The target is mouse thymic stromal lymphopoietin: YNFSNCNFTSITKIYCNIIFHDLTGDLKGAKFEQIEDCESKPACLLKIEYYTLNPIPGCPSLPDKTFARRTREALNDHCPGYPETERNDGTQEMAQEVQNICLNQTSQILRLWYSFMQSPE

The starting binder is a nanobody, numbered sequentially along its chain: QGQLVESGGGLVQPGGSLRLSCADAGSIKGILSVAWYRQAPGKERELVARIVNGRFPNYADFVKGRFTISRDNAKSTLYLQMNSLKPEDTAMYYCARLDLGPVSIDEYWGQGTRVTVSA

Predicted complex (target, then binder):
């Protein structure tokens, strides 16, 4: 997919106004590790979408979070011709929710958004 | 140490203006957001304005274009320009900062500065 068609300004507004609040609310009062990074706005968006749709075992709720749904909507609305992406709801492992796994994966997504904001288009 | 210190509060007549300042002596690296909140007596603290990663300011609906949030990175100072003040704006005003730490989100608050709007 050619990200030159994306409206990164509109995606940034959705992040700043909606996704940021939901992400930081989930992480309040928690400890986690920040290890994910990305070097360009397209690379960051690909990783963000991947992690919001493909949680590791122990966080089956993640694709249904507001920040995850709004990421998919932002790509669909502001990246013309962006490929359809299946939600991780019918084809994934049946795993119990493990809070520390969810917190770590959510924190990796926050780090990717932070890097998205700092990265060139 | 990263300390937040508000100033610029005071007594002002309706329709008047004030400029609030917040010295945020912490490093600019790792800032997730900077914000102004307010709390009137007997009410819950509420967001007034926020900047996420130095980008698009976000304002509460009651602001209606009267206030402007900004940050001067060279001076490490967050501002709130308050115009067309109303008695309803009477509150303690707080600056707040969220940092992305290596193992947590770090939240910092100032002590507050009082704004009183009355005839």
């Amino acid at each position: 997919y050619n990200f030159s068609n994306c409206n990164f300004t509109s995606i940034t507004k959705i992040y700043c106004n909606i996704i940021f609040h939901d992400l930081t609310g989930d992480l309040k009062g928690a400890k986690f590790e920040q290890i994910e990074d990305c070097e360009s706005k397209p690379a960051c968006l690909l990783k963000i979408e991947y992690y919001t749709l493909n949680p590791i075992p122990g966080c089956p709720s993640l694709p249904d979070k507001t920040f995850a749904r709004r990421t998919r909507e932002a790509l669909n609305d502001h990246c013309p011709g962006y490929p359809e992406t299946e939600r991780n709801d019918g084809t994934q492992e049946m795993a119990q929710e493990v809070q520390n796994i969810c917190l770590n994966q959510t924190s990796q997504i926050l780090r990717l958004w932070y890097s998205f904001m700092q990265s060139p288009e | 140490q990263g300390q937040l210190v508000e100033s610029g509060g005071g007594l002002v007549q309706p329709g008047g203006s004030l400029r609030l300042s917040c010295a945020d002596a912490g490093s600019i690296k790792g800032i997730l957001s900077v914000a102004w909140y307010r709390q009137a007596p007997g009410k819950e603290r509420e967001l007034v304005a926020r900047i996420v990663n130095g980008r698009f300011p976000n304002y509460a609906d009651f602001v209606k274009g009267r206030f402007t949030i900004s940050r001067d990175n060279a001076k490490s100072t967050l501002y709130l320009q308050m115009n067309s003040l109303k008695p309803e704006d009477t509150a303690m005003y707080y600056c707040a900062r969220l940092d992305l730490g290596p193992v947590s989100i770090d939240e910092y608050w100032g002590q507050g500065t009082r704004v009183t709007v009355s005839a």

Every structure and change in binding here is predicted rather than measured.

Are binder edits I28S, V103Y and I105V together a help, a hindrance or neither? I28 has no steady contact, V103 pairs backbones with target F32, and I105 rests against target L27, F32 and L110.

Result: Neither, by prediction, so the start remains the template, the design being edited. Y103 keeps the backbone bond, which needs no particular side chain. V105 loses target L110 but bonds to target G29, perhaps an even trade.

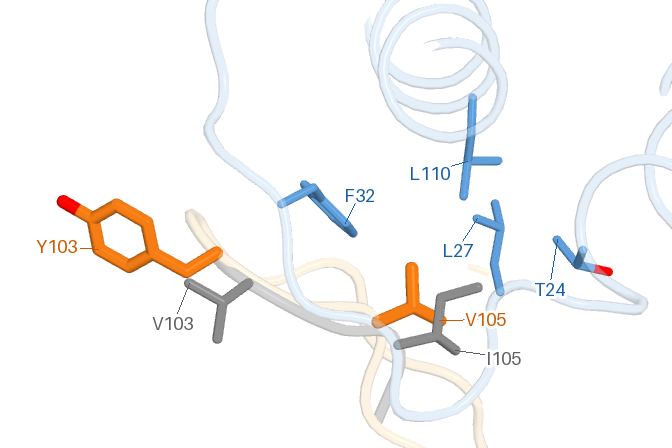
I105V and V103Y (old side chains gray, new orange) beside target L27, F32 and L110 (blue). In every panel, a dashed line is a polar contact in that particular model; the text goes by what most predictions agree on, which may be fewer bonds.

Would V34T, P102S and V103Y change binding? V34 has no steady contact, P102 grazes target F32, and V103 bonds to that residue's backbone.

Result: Yes, predicted binding is far weaker. No reliable pose emerges, so contacts cannot explain why.

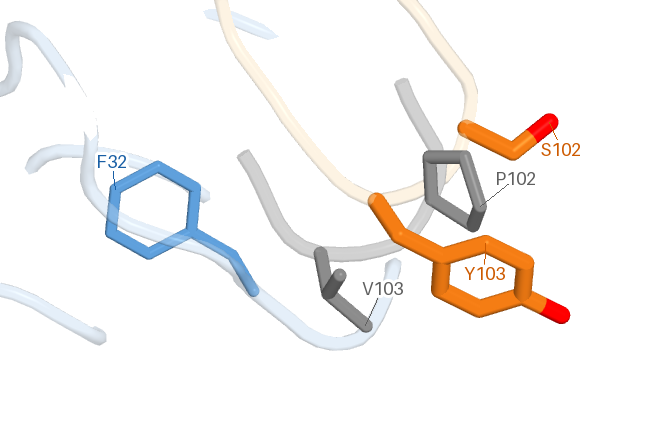
V103Y and P102S beside target F32.

Would N53Q, R55I and V103Y make the binder better? N53 touches target Y114 and M117, R55 touches target M117 near target K41, and V103 pairs with target F32.

Result: Probably, slightly; this variant becomes the template. Q53 hydrogen-bonds to target Y15 and the Y114 backbone, while I55 keeps target M117. Longer reach at 53 or relief of charge repulsion at 55 may contribute.

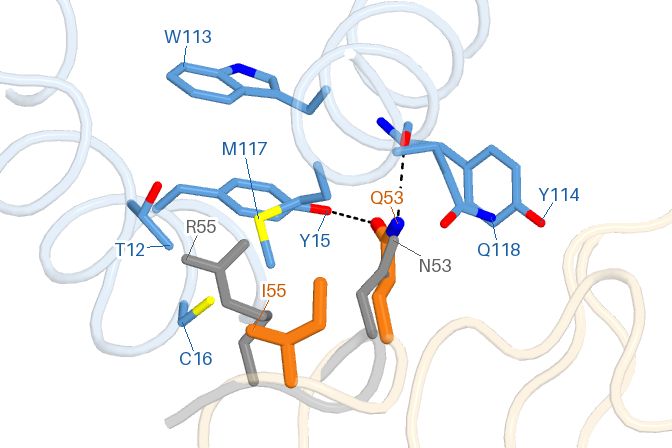
N53Q and R55I beside target Y15, Y114 and M117.

What should we expect from N58E, P102A and I105V? N58 bonds to target C16's backbone, P102 grazes target F32 and Q34, and I105 touches target T24, L27, F32 and L110.

Result: Binding is expected to be impaired. E58 loses the bond, A102 makes only glancing contacts, and V105 retains just target F32. Either loss could matter.

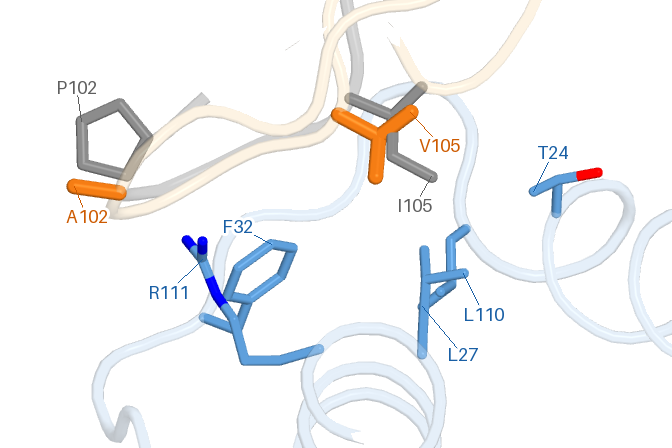
I105V and P102A beside target L27, F32 and R111.

Do V52I and N58E help, hinder or do neither? V52 lies against target Y15, C16 and F20, and N58 bonds to target C16.

Result: A predicted help, and both enter the template. I52 covers target C16 and F20, while E58 now hydrogen-bonds to target H21. Fuller hydrophobic packing or the carboxylate's pairing with histidine could explain the gain.

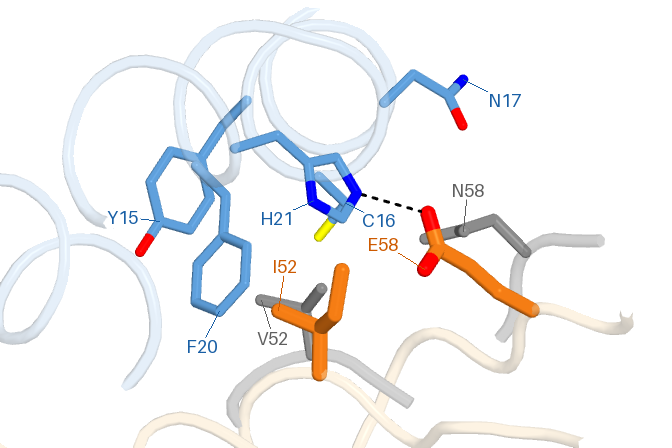
V52I and N58E beside target C16, F20 and H21.

Would Q53F, P102A and I105V alter binding? Q53 bonds to target Y15 and Y114, P102 now pairs backbones with target Q34, and I105 touches target T24, L27, F32 and L110.

Result: Yes, modelled binding is far weaker. F53 lies against target Y114, M117 and Q118, but its ring cannot replace glutamine's hydrogen bonds, a plausible cost. A102 and V105 also shed contacts.

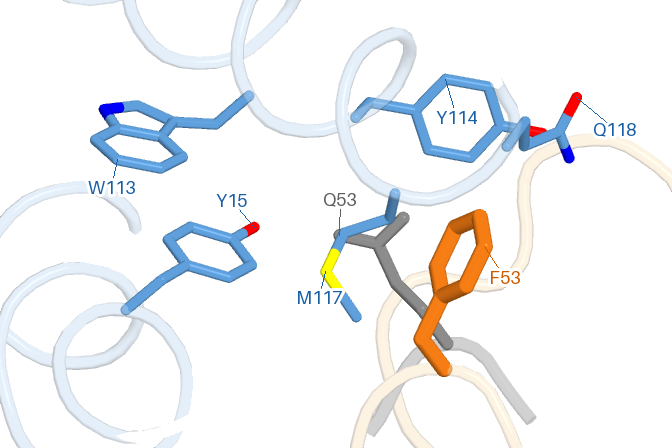
Q53F beside target Y15, Y114 and M117.

Would I52V and P102E improve the binder? I52 touches target C16 and F20, and P102 bonds to target Q34.

Result: Probably not; it looks far worse. V52 keeps both partners, perhaps less snugly. E102 trades target Q34 for a backbone bond to target R111, and binder E58 loses target H21.

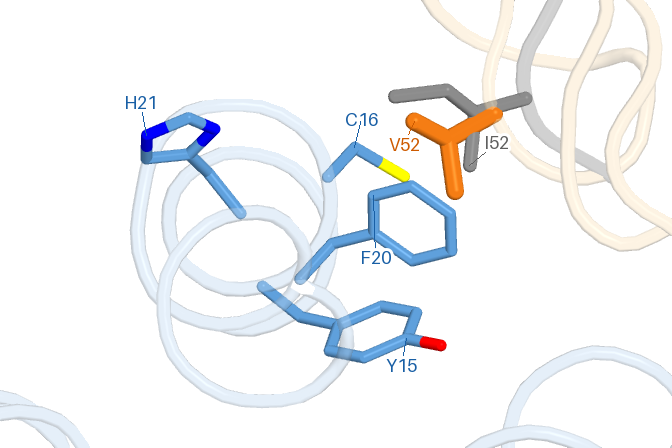
I52V beside target C16, F20 and H21.

What is the outlook for G30V, S33F and E58N? G30's backbone bonds to target Y114, S33 grazes target F20, and E58 bonds to target H21.

Result: Predicted binding is much weaker. F33 meets target F20 and N58 bonds to target N17, but V30 touches target Y114 without the bond. A side chain at 30 may obstruct the backbone's approach.

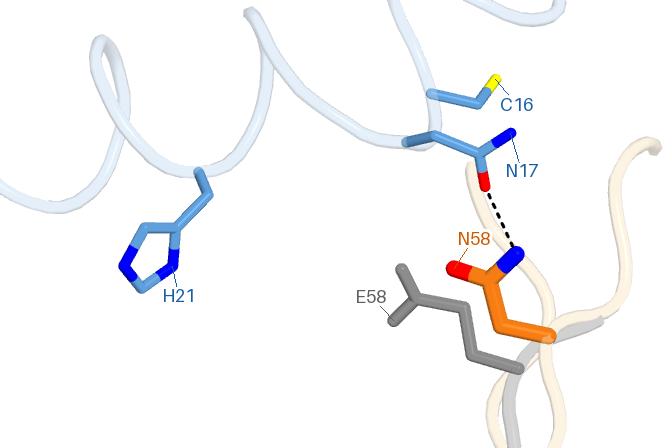
E58N beside target C16, N17 and H21.

What is your verdict on D99T, P102A and I105V? D99 has no steady contact, P102 bonds to target Q34, and I105 touches target T24, L27, F32 and L110.

Result: A slight predicted help; all three join the template. A102 loses the bond, V105 keeps only target L27 and F32, and T99 has no steady partner, so contacts do not explain the gain.

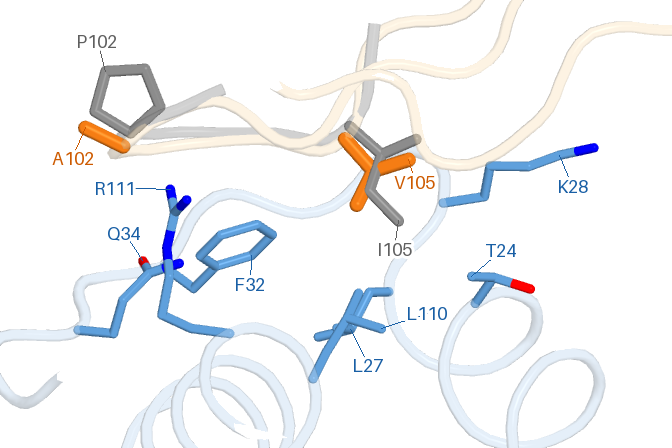
I105V and P102A beside target L27, F32 and Q34.

Would G30I and I52L shift binding? G30 bonds to target Y114, and I52 sits against target C16 and F20.

Result: Yes, computed binding falls sharply. I30 touches target R111 and Y114 but loses the bond, again suggesting glycine fits best. L52 keeps its partners, though binder E58 loses target H21.

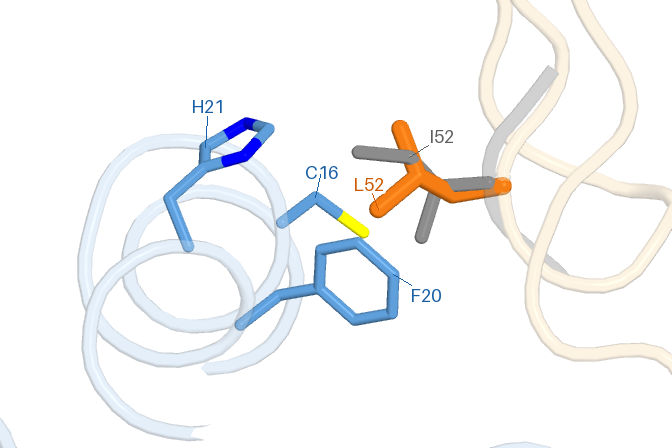
I52L beside target C16, F20 and H21.

Would G30V, L100D and S104I make a better binder? G30 bonds to target Y114, L100 nestles among target F32, L110, R111 and Y114, and S104 grazes target A30 and F32.

Result: Probably not; it looks far worse, with no dependable pose. Placing a charge in a largely hydrophobic patch may be costly, as may losing glycine.

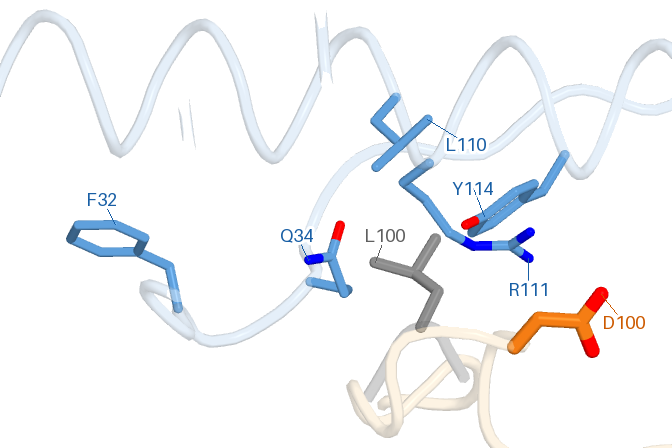
L100D beside target F32, L110, R111 and Y114.

How should Q53N, E58N and A102R compare with the template? Q53 bonds to target Y15 and Y114, E58 bonds to target H21, and A102 skims target F32, E33, Q34 and R111.

Result: Likely comparable, so the template stays. N53 keeps the bond to target Y114 but loses Y15, N58 bonds to target N17, and R102 still only skims. A new backbone bond from binder G101 to target R111 may offer some compensation.

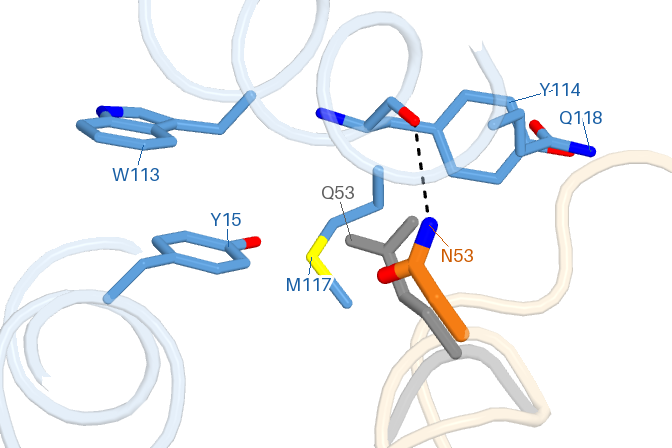
Q53N beside target Y15, Y114 and M117.

Starting from those same contacts, are Q53N, E58N and A102S a help, a hindrance or neither?

Result: A predicted hindrance. N58 again bonds to target N17, but N53 loses both bonds, and S102 grazes target F32 and Q34. Only position 102 differs from the previous variant, so arginine appears preferable to serine here, perhaps through attraction to target E33.

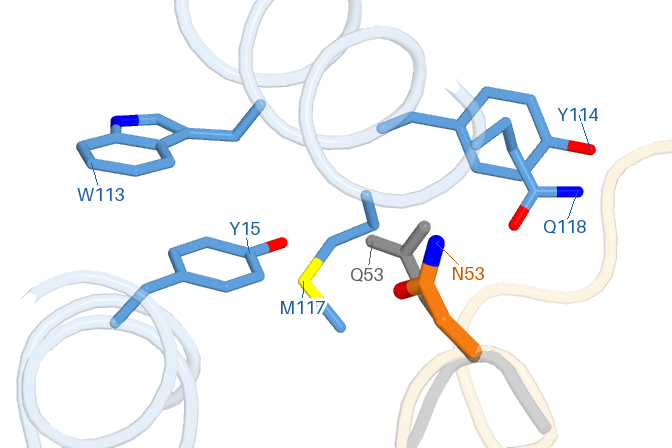
Q53N beside target Y15, Y114 and M117.

Would S33G and P57L affect binding? S33 touches target F20, while P57 has no steady partner.

Result: Yes, predicted binding is slightly weaker. Neither new residue holds a target contact, and both edits may loosen their loops.

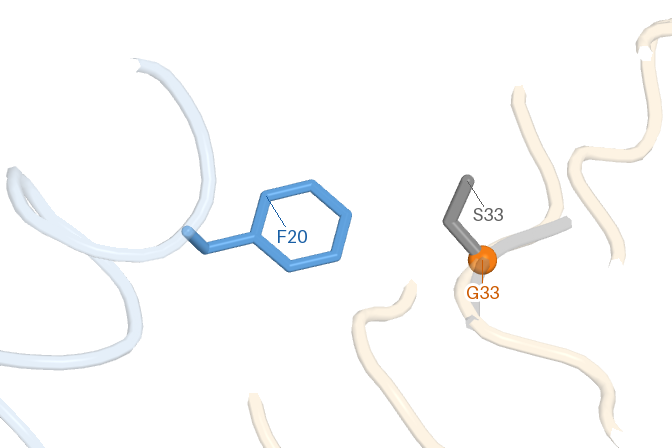
S33G beside target F20.

Would I31W, F56Y and S104Y improve on the template? I31 grazes target Y114, F56 lies on target C16 and N17, and S104 skims target A30 and F32.

Result: Probably not; it looks worse. Y56 adds target K13 and a hydrogen bond to target N17, while W31 and Y104 remain peripheral. These contacts leave the decline unexplained.

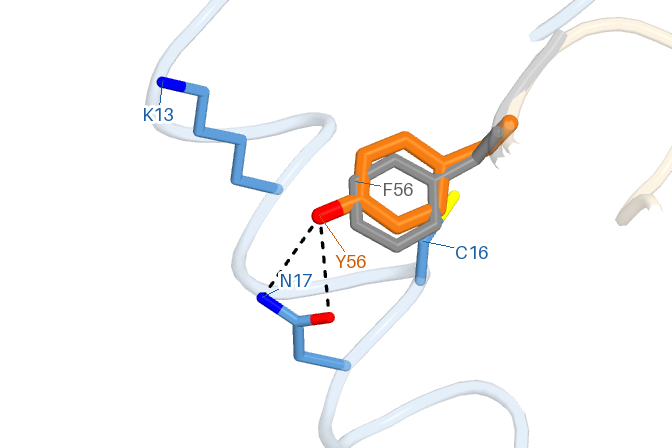
F56Y beside target K13, C16 and N17.

What outcome do you expect from I52F and E58H? I52 touches target C16 and F20, and E58 bonds to target H21.

Result: Binding is expected to be severely impaired. F52 keeps its partners, H58 merely brushes target N17, and binder Q53 loses its bond to target Y15. The larger ring at 52 may displace its neighbour.

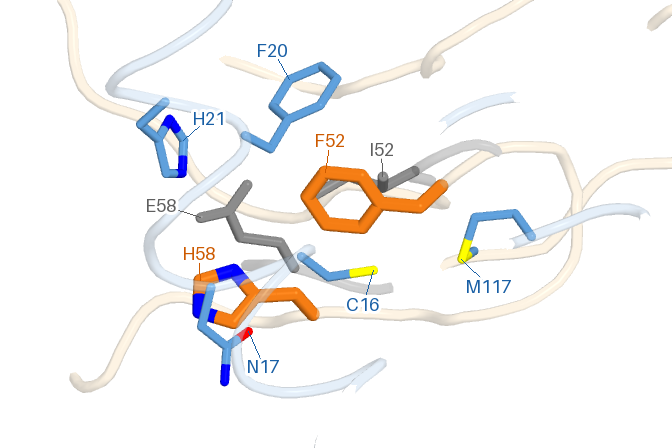
I52F and E58H beside target C16, F20 and H21.

Do Q53S, F56W and A102S help, hinder or do neither? Q53 bonds to target Y15 and Y114, F56 touches target C16 and N17, and A102 skims the target loop around F32.

Result: A large predicted hindrance. The pose is too uncertain to interpret, though serine may be too short or tryptophan too bulky.

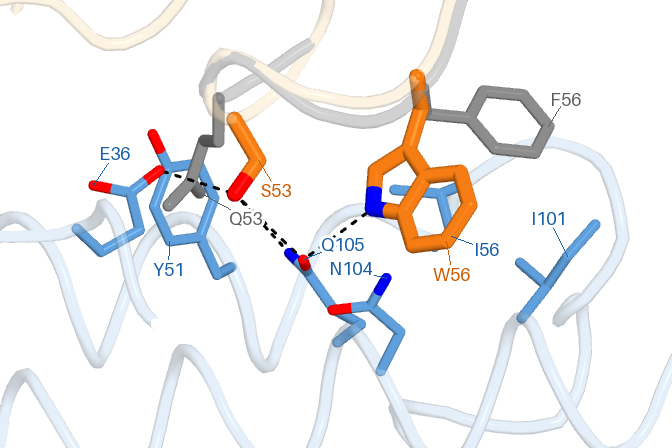
Q53S and F56W, with the old binder laid onto the new pose, near target E36, Y51 and N104.

Would I52V, Q53N and V105I leave binding any different? I52 touches target C16 and F20, Q53 bonds to target Y15 and Y114, and V105 touches target L27 and F32.

Result: Yes, it is predicted to be far weaker. V52 keeps its partners and I105 adds target T24 and L110, but N53 and binder L100 lose target Y114. Shortening two adjacent side chains may outweigh the added packing.

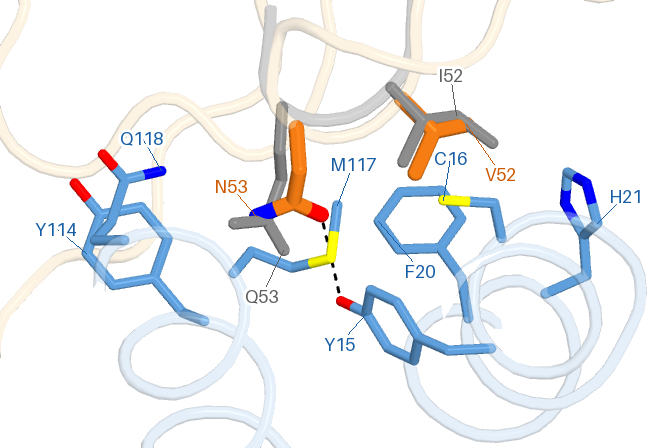
Q53N and I52V beside target Y15, F20 and Y114.

Would L32I, Q53N and A102P make the binder better? L32 touches target F20 and L110, Q53 bonds to target Y15 and Y114, and A102 skims the target loop around F32.

Result: Probably not; it looks far worse. I32 swaps target F20 for Y114, N53 retains only target M117, and P102 stays peripheral. A poorer fit against the target helices may be responsible.

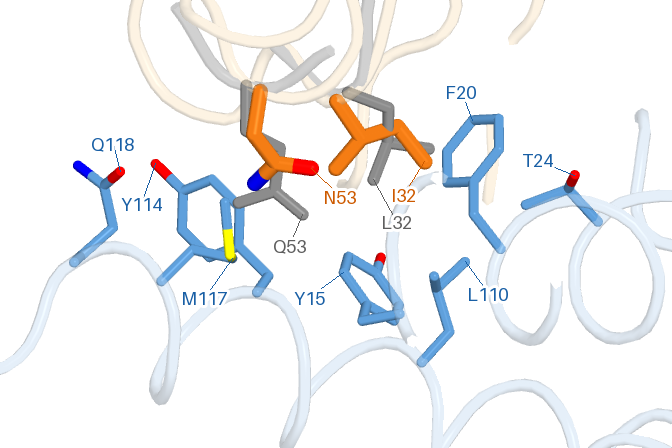
Q53N and L32I beside target Y15, F20, L110 and Y114.

The best design, predicted to be far better than the start, carries V52I, N53Q, R55I, N58E, D99T, P102A, V103Y and I105V: QGQLVESGGGLVQPGGSLRLSCADAGSIKGILSVAWYRQAPGKERELVARIIQGIFPEYADFVKGRFTISRDNAKSTLYLQMNSLKPEDTAMYYCARLTLGAYSVDEYWGQGTRVTVSA

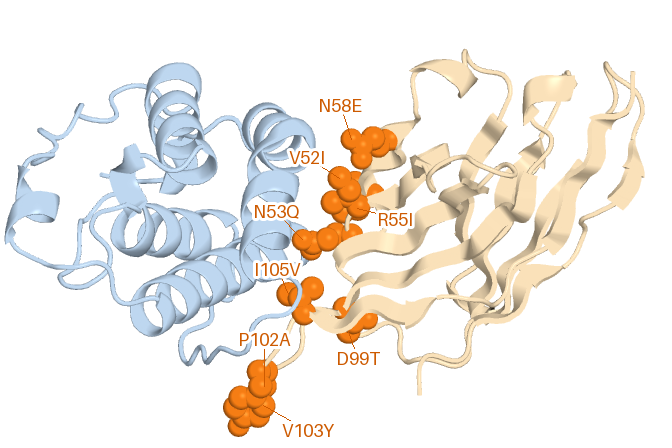
The final complex, with the target pale blue, the binder pale orange and changed side chains as orange spheres.

The predictions favor hydrophobic side chains of well-matched size: binder L32 and I52 on target F20, I55 on target M117, F56 on target C16 and N17, L100 among target F32, L110 and Y114, and V105 on target L27 and F32. Around these, they favor polar side chains with reach, Q53 for target Y15 and Y114 and E58 for target H21, plus backbone bonds from G30 to target Y114 and from Y103 to target F32. Binder E107 adds a modelled salt bridge to target K28.

Because edits come in groups, individual preferences remain inferences. Still, the predictions argue against bulk at binder position 30, replacing isoleucine at 52, stripping the hydrogen bonds from 53, and placing an acid at 100.